# Nanobody design against a Mycobacteriaceae ESAT-6-like protein

Target, the ESAT-6-like protein: MSSEGLRVTSERLTATASFADQVADELVNEYQRLADDVIELLDGRWTGAAADACRSAWEEWTEGFRLVVRGLHDEATAMEVSASKYDSADEQGASTIQGSTSTL

Starting nanobody, numbered sequentially along its chain: EVQLVESGGGLVQTGDSLRLSCAASGSTYNFLDMAWFRQAPGKQRELVARVSPVGETEYADFAKVRFTISRDTAKQTVYLQMSSLRPEDTAVYYCAVDDLVRDYWGQGTQVTVSS

This is the structural model for those sequences.
Amino acid sequence: MSSEGLRVTSERLTATASFADQVADELVNEYQRLADDVIELLDGRWTGAAADACRSAWEEWTEGFRLVVRGLHDEATAMEVSASKYDSADEQGASTIQGSTSTL
Amino acid sequence: EVQLVESGGGLVQTGDSLRLSCAASGSTYNFLDMAWFRQAPGKQRELVARVSPVGETEYADFAKVRFTISRDTAKQTVYLQMSSLRPEDTAVYYCAVDDLVRDYWGQGTQVTVSS
């Protein structure tokens, strides 16, 4: 693989990671706008079986949202780590490093 | 950076009450769950109680009767009211909160219950 191919691959990973983080941030912002109103409605002064069911549904929806947001950030982090490995390989390829090893 | 400030710990006698507080600040996101955990010497950290932003609570079995968790969402503060304290409640009590992005832990406050 050429030095140009390694650089292009690293740039694509970094751009995809940035997009994933941006999508996660947009999802957080949408959640926050809705949550302010919903949590005030569900603040515990409304009682009874219907109120309990609404609180449970909101908690389940919120958990799903949290998993998606954290999953996107985790994927972005993994792409950034991979991009840095391609950047390191490109620099090492230009320097012609022999016998270097990491056992860690 | 999110900061958690715990207070209310100390040395008390069997049968006494204590109220722990934890104020959270420094996040741009609404906090979701707020919780208390504890860790006794030589034991693993365990849940004491948690409360959701909509007021749903969960208690460990040992805490169900004697402890009450509550929160003040406007102040972003969670409380643990502990009553009828026993020597086995001696532990470091940790505040824990989360948001959509991360989990956060306090430094812990010591509670010691003497006979």
């Amino acid at each position: 693989m050429s030095s140009e191919g390694l650089r292009v691959t690293s740039e694509r990973l970094t751009a995809t990671a940035s997009f994933a983080d941006q999508v996660a941030d947009e999802l957080v912002n949408e959640y926050q706008r809705l949550a302010d109103d919903v949590i005030e409605l569900l603040d515990g002064r409304w009682t009874g079986a219907a109120a309990d069911a609404c609180r449970s549904a909101w908690e389940e929806w919120t958990e799903g949202f949290r998993l998606v947001v954290r999953g996107l950030h985790d994927e972005a982090t993994a792409m950034e780590v991979s991009a840095s490995k391609y950047d390191s390989a490109d620099e090492q390829g230009a320097s012609t490093i022999q016998g270097s090893t990491s056992t860690l | 950076e999110v900061q958690l400030v715990e207070s209310g710990g100390g040395l008390v006698q069997t049968g006494d009450s204590l109220r722990l507080s934890c104020a959270a600040s420094g996040s741009t996101y609404n906090f979701l769950d707020m919780a208390w955990f504890r860790q006794a010497p030589g034991k693993q950290r365990e849940l004491v109680a948690r409360v959701s932003p909509v007021g749903e609570t969960e208690y460990a079995d040992f805490a169900k009767v004697r402890f009450t968790i509550s929160r003040d969402t406007a102040k972003q503060t969670v409380y643990l009211q502990m009553s009828s304290l026993r020597p086995e409640d001696t532990a470091v009590y940790y505040c824990a909160v989360d948001d959509l992005v991360r989990d956060y832990w306090g430094q812990g406050t010591q509670v010691t219950v003497s006979s």

All structures and effects of sequence changes described here were computed predictions, not measurements.

## D33Y/S52N/D98G/L100F

In the starting nanobody, S52 hydrogen-bonded to target E59, and L100 in CDR3 lay against target V28, Y31, F65 and R66. Binder D33 and D98 made little steady contact. The modelled interface deteriorated sharply, and the starting sequence remained the working design. The variant could not be placed reliably on the target, so its contacts offered no explanation.

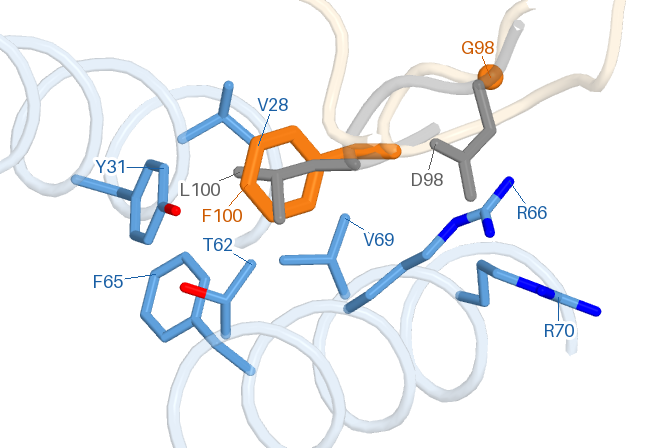
L100F and D98G near target V28, Y31, F65, R66 and R70, with old side chains gray, new ones orange and target residues blue. Only one of the repeated predictions is pictured each time, with dashes for its possible hydrogen bonds; only those that persist from model to model count as bonds in the text.

## N30Q/P53M

Binder N30 in CDR1 hydrogen-bonded to target Q32 and D36, while P53 in CDR2 only grazed target I39. Predicted binding was stronger, and this became the working design. Q30 gave up the side-chain hydrogen bonds but reached target I39, and M53 rested against target I39 and W58. Better coverage of this hydrophobic patch probably outweighed the lost bonds.

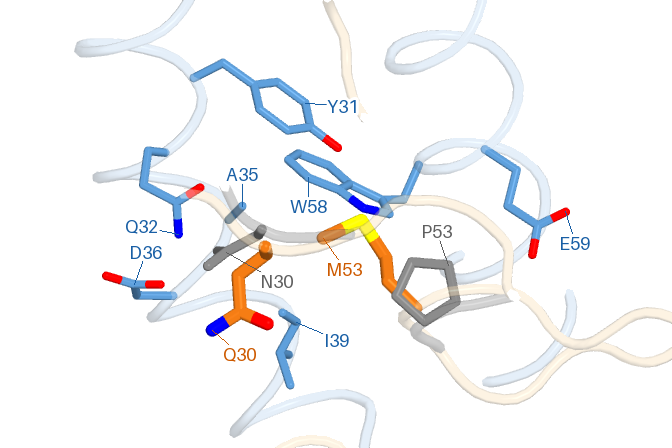
N30Q and P53M beside target Q32, D36, I39 and W58.

## V54P/D99E/L100F/V101L

Binder V54 touched target L42, R55, W58 and E59, and L100 occupied the patch around target F65. The D99 backbone bonded to target R70, which V101 only brushed. The variant underperformed badly in silico and was dropped. No dependable binding orientation emerged. Proline may have distorted CDR2, or phenylalanine may have fitted the leucine site poorly.

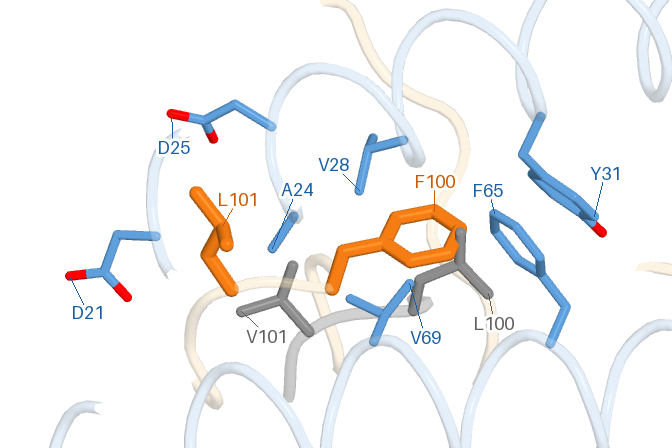
L100F and V101L with target V28, Y31, F65 and V69.

## Y29R/E56G/D99T/V101R

Binder Y29 lay against target V28 and Q32, and E56 against target R55 and E59. D99 bonded through its backbone to target R70, and V101 made only slight contact. Predicted affinity was essentially unchanged, so the working design stayed. R29 added a hydrogen bond to target N29, and R101 a salt bridge to target D25, while G56 and T99 made backbone bonds. Losing a salt bridge between binder D98 and target R70 may have offset the gains.

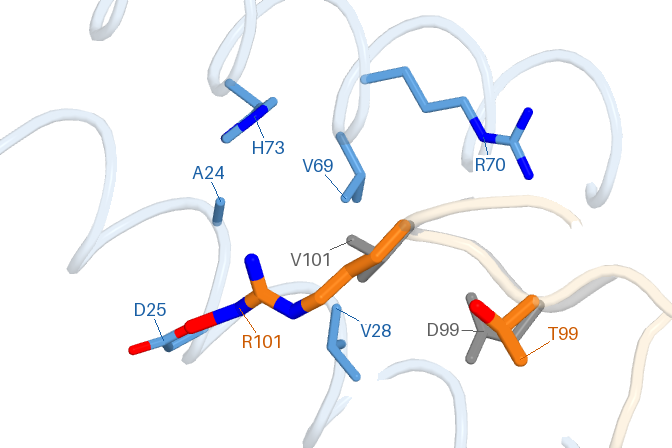
V101R and D99T near target D25, R70 and H73.

## Y29S/D99Q

Binder Y29 covered target V28 and Q32, and the D99 backbone bonded to target R70. Predicted binding was far weaker, and neither replacement was kept. S29 no longer reached target V28, and both Q99 and binder R102 lacked their backbone bonds to R70. Reduced packing and a loosened CDR3 were plausible causes.

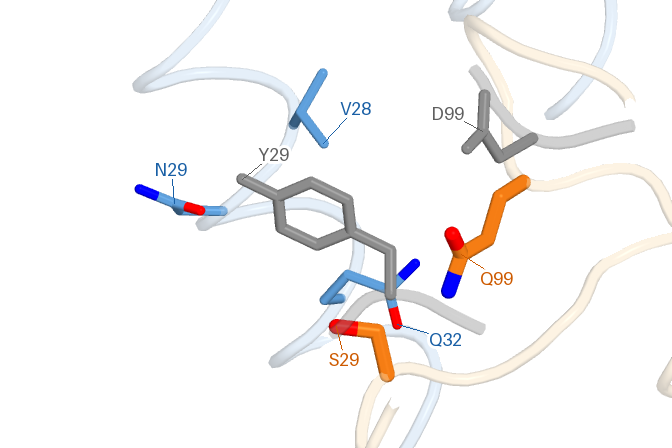
Y29S and D99Q, shown with target V28, N29 and Q32.

## Q30N/E56Q

Binder Q30 touched target Q32 and I39, while E56 sat against target R55 and E59. The modelled interface improved, and both replacements entered the working design. N30 recovered its side-chain hydrogen bonds to target Q32 and D36 while still touching I39, and Q56 bonded to target S56. The shorter amide seemed to suit position 30, and removing a negative charge beside target E59 may also have contributed.

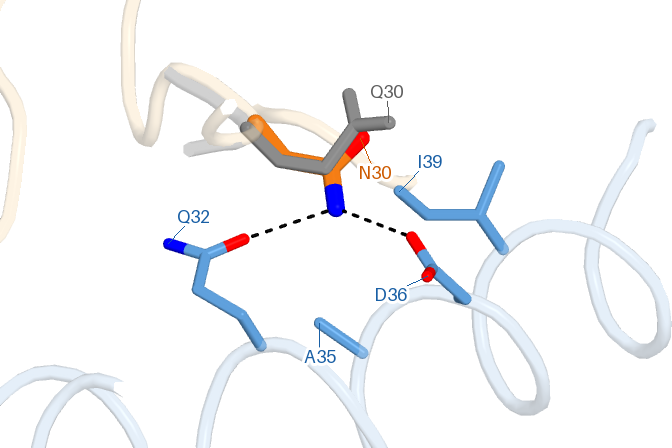
Q30N among target Q32, A35, D36 and I39.

## Y29F/R102M

Binder Y29 touched target V28 and Q32 and now hydrogen-bonded to target N29. The R102 backbone bonded to target R70. Predicted affinity was much lower, and the pair was discarded. Without a trustworthy model of the complex, it was unclear whether the lost hydroxyl or the lost charge mattered.

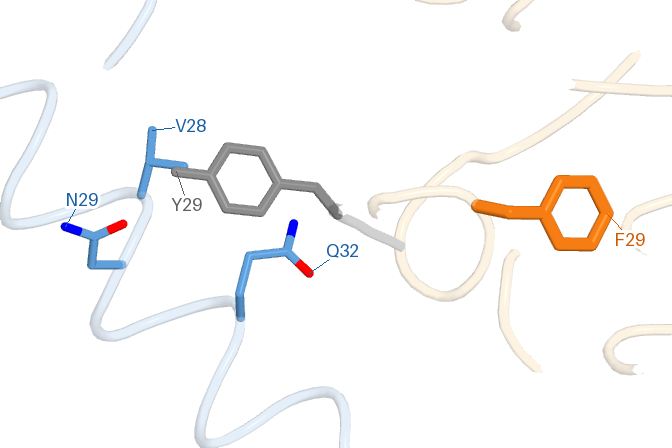
Y29F laid onto the earlier design's pose, beside target V28, N29 and Q32.

## Y29R/M53N/D98E/V101N

Binder Y29 contacted target V28, N29 and Q32, and M53 lay against target Y31, I39 and W58. D98 skimmed target R66 and R70, and the V101 backbone bonded to R70. This variant outperformed the working design in silico and took its place.

R29 formed a salt bridge with target D36. N53 hydrogen-bonded to target Y31 and W58, aromatic residues that also carry polar groups, while still touching I39. E98 leaned on target R66, and N101 hydrogen-bonded to target H73. Better polar pairing probably explained the gain, though no replacement could be credited alone.

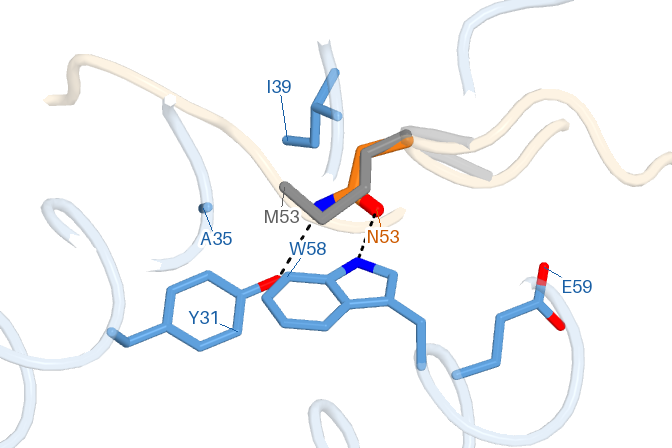
M53N with target Y31, I39 and W58.

## R29Y/N30S/Q56R/N101V

Binder R29 and N30 both engaged target Q32 and D36, Q56 touched target R55 and E59, and N101 bonded to target H73. Predicted binding was weaker, so the working design stood. Y29 and S30 lost the bonds to target D36, and V101 lost the hydrogen bond to H73. A new salt bridge from R56 to target E59 apparently did not compensate.

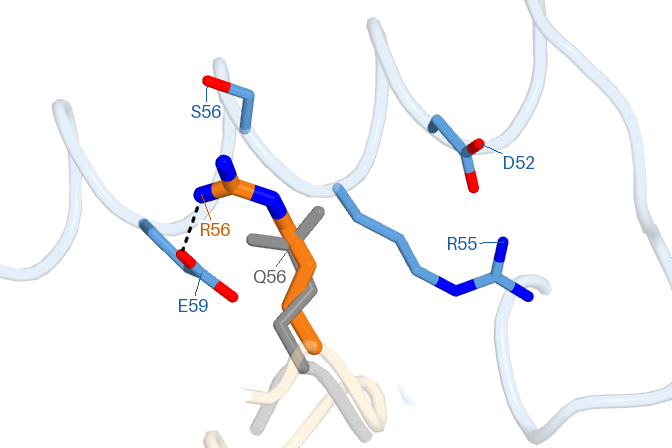
Q56R near target R55, S56 and E59.

## L32N/R102F

Binder L32 nestled among target Y31, T62 and R66, while R102 bonded to target R70 through its backbone. The modelled interface deteriorated, and the variant was set aside. F102 kept the backbone bond, but N32 touched only T62. The loss of leucine's nonpolar packing therefore seemed the likelier cause.

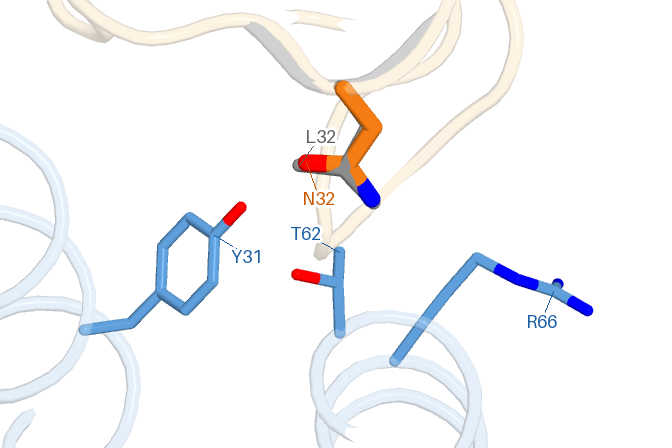
L32N beside target Y31, T62 and R66.

## R29K/L32H

Binder R29 paired with target D36, and L32 spanned target Y31, T62 and R66. Predicted affinity fell steeply, and neither replacement was retained. Despite keeping the positive charge, K29 made no salt bridge. H32 kept T62 and bonded to target E59 but left Y31 and R66, while binder D33 came close to the like-charged E59. Lost contacts and repulsion could both have contributed.

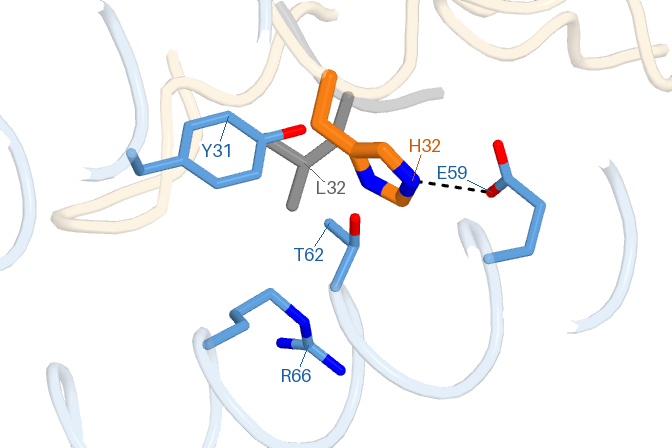
L32H with target Y31, E59, T62 and R66.

## R29H/S52A/V54Q/R102Q

Binder R29, S52 and R102 bonded to target D36, E59 and R70, respectively, and V54 sat by target I39, L42 and W58. The variant fell far short in silico and was dropped. Its placement was too uncertain to interpret, although removing the serine hydroxyl and putting an amide in a hydrophobic site were both possible liabilities.

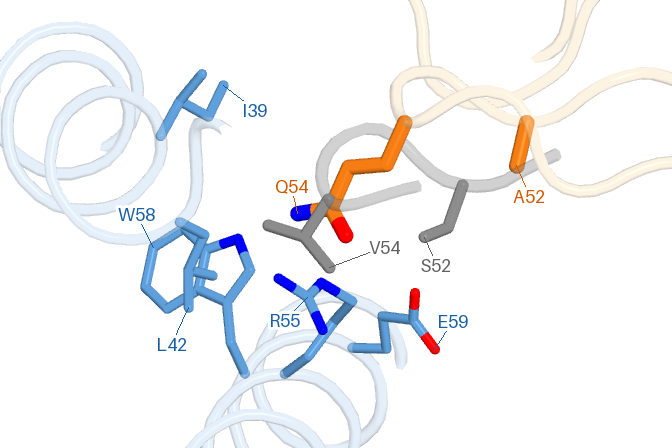
V54Q and S52A near target I39, L42, W58 and E59.

## N30Y/V54Q

Binder N30 hydrogen-bonded to target Q32 and D36. V54 touched target I39, L42, R55, W58 and E59, with a backbone bond to R55. Predicted binding was much weaker, leaving the working design unchanged. Y30 still bonded to D36 but not Q32, and Q54 lost I39 and the bond to R55. Both sites probably suited their smaller residues better, though the effects were not separated.

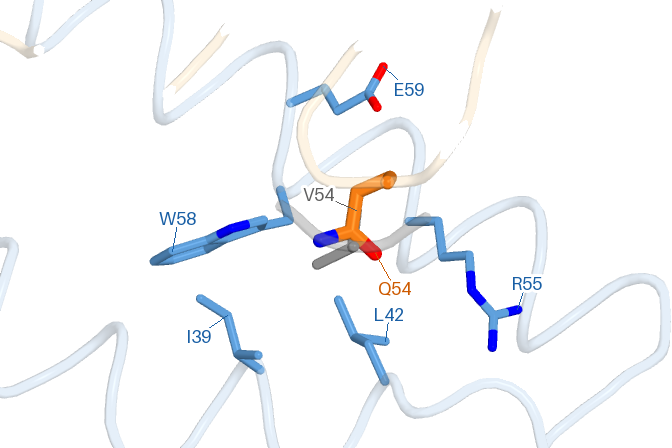
V54Q among target I39, L42, R55, W58 and E59.

## V54G/L100Y

Binder V54 and L100 covered the hydrophobic patches around target W58 and F65, respectively. The modelled interface deteriorated greatly, and the pair was rejected. G54 made almost no contact, while Y100 bonded to target Q32 but lost R66, V69 and R70. The nanobody shifted, and its R29 salt bridge to target D36 broke. Emptying one patch while crowding the other probably unseated it.

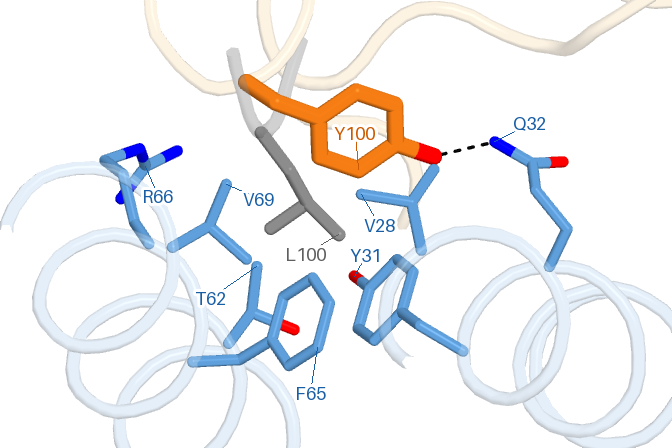
L100Y with target V28, Y31, Q32 and F65.

## N30S/Q56R

Binder N30 bonded to target Q32 and D36, and Q56 rested on target R55 and E59. Predicted affinity was lower, and the variant was not kept. Serine seemed too short to preserve the hydrogen bonds, although R56 again formed a salt bridge with target E59. This pair was thus expected to hurt even without the earlier R29Y and N101V.

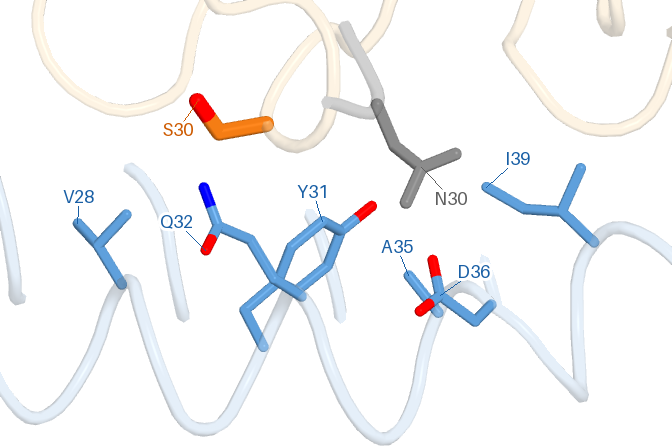
N30S near target Y31, Q32 and D36.

## L32M/L100F

Both binder leucines touched target Y31 and R66, and L100 also reached target V28, F65 and V69. The variant underperformed by a wide margin in silico and was discarded. M32 lost Y31, F100 lost R66 and V69, and binder E98 approached the like-charged target E63. Since both replacements were hydrophobic, shape appeared to matter as well as nonpolar character.

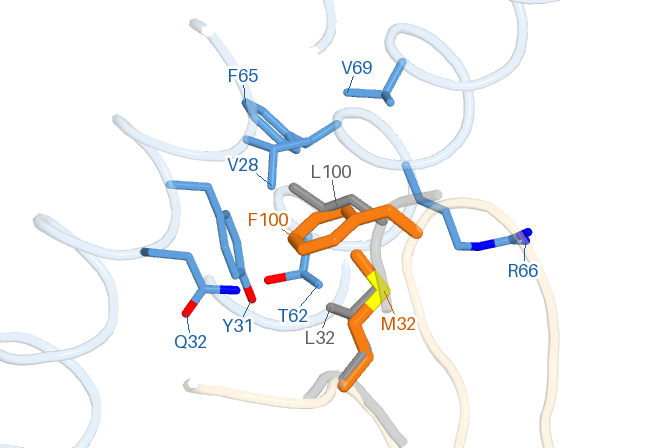
L100F and L32M beside target Y31, F65, R66 and V69.

## Q56R/E98D/D99T/N101Y

Binder Q56 touched target R55 and E59, E98 touched target R66, and D99 and N101 bonded to target R70 and H73, respectively. Predicted binding weakened, and the working design was retained. R56 formed a salt bridge with target E59, as did D98 with target R66 and R70. T99 kept the backbone bond, and Y101 bonded to target D25. However, binder R29 and N30 lost contacts, which may have cost more than the new bonds supplied.

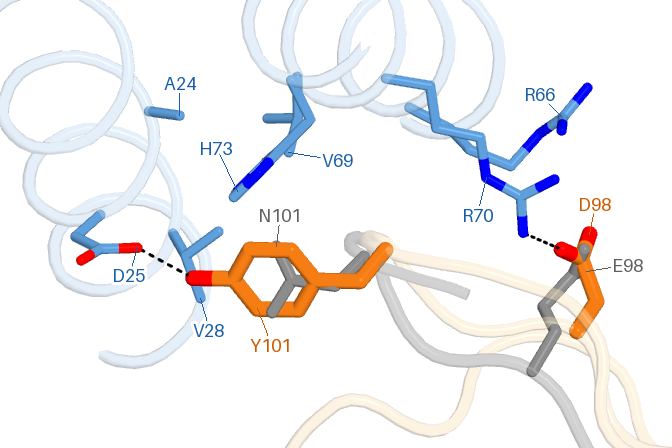
N101Y and E98D with target D25, R66, R70 and H73.

## Final design and target preferences

The best design came from the Y29R/M53N/D98E/V101N variant. Relative to the start it carried Y29R/P53N/E56Q/D98E/V101N, with far stronger predicted binding and a confidently modelled interface.

Final nanobody: EVQLVESGGGLVQTGDSLRLSCAASGSTRNFLDMAWFRQAPGKQRELVARVSNVGQTEYADFAKVRFTISRDTAKQTVYLQMSSLRPEDTAVYYCAVEDLNRDYWGQGTQVTVSS

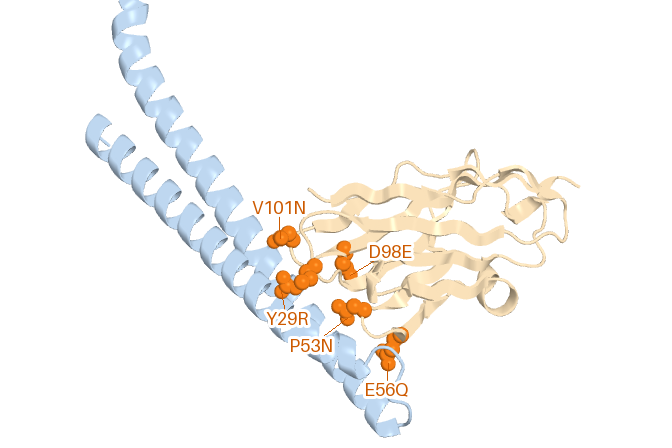
The whole final complex, with the target pale blue, the binder pale orange and side chains that differ from the start as orange spheres.

On this helical surface, the predictions favored aliphatic side chains at the binder's main packing positions: L32 against target Y31, T62 and R66, V54 against target I39, L42 and W58, and L100 against target V28, Y31, F65 and V69. Every variant that altered one of them underperformed in silico, though always with other replacements present.

Around these, the predictions favored well-fitted polar groups: R29 for target D36, N30 for target Q32 and D36, S52 for target E59, N53 for target Y31 and W58, neutral Q56 beside target E59, and N101 for target H73. CDR3 held target R70 through the backbone at positions 99, 100 and 102 and a salt bridge from D103, suggesting that the loop's shape was worth preserving.

The predictions disfavored variants with aromatics at binder position 100, glycine, proline or glutamine at 54, serine or tyrosine at 30, or arginine at 56. Extra salt bridges were not expected to help when they came with losses in CDR1's hydrogen bonds and packing.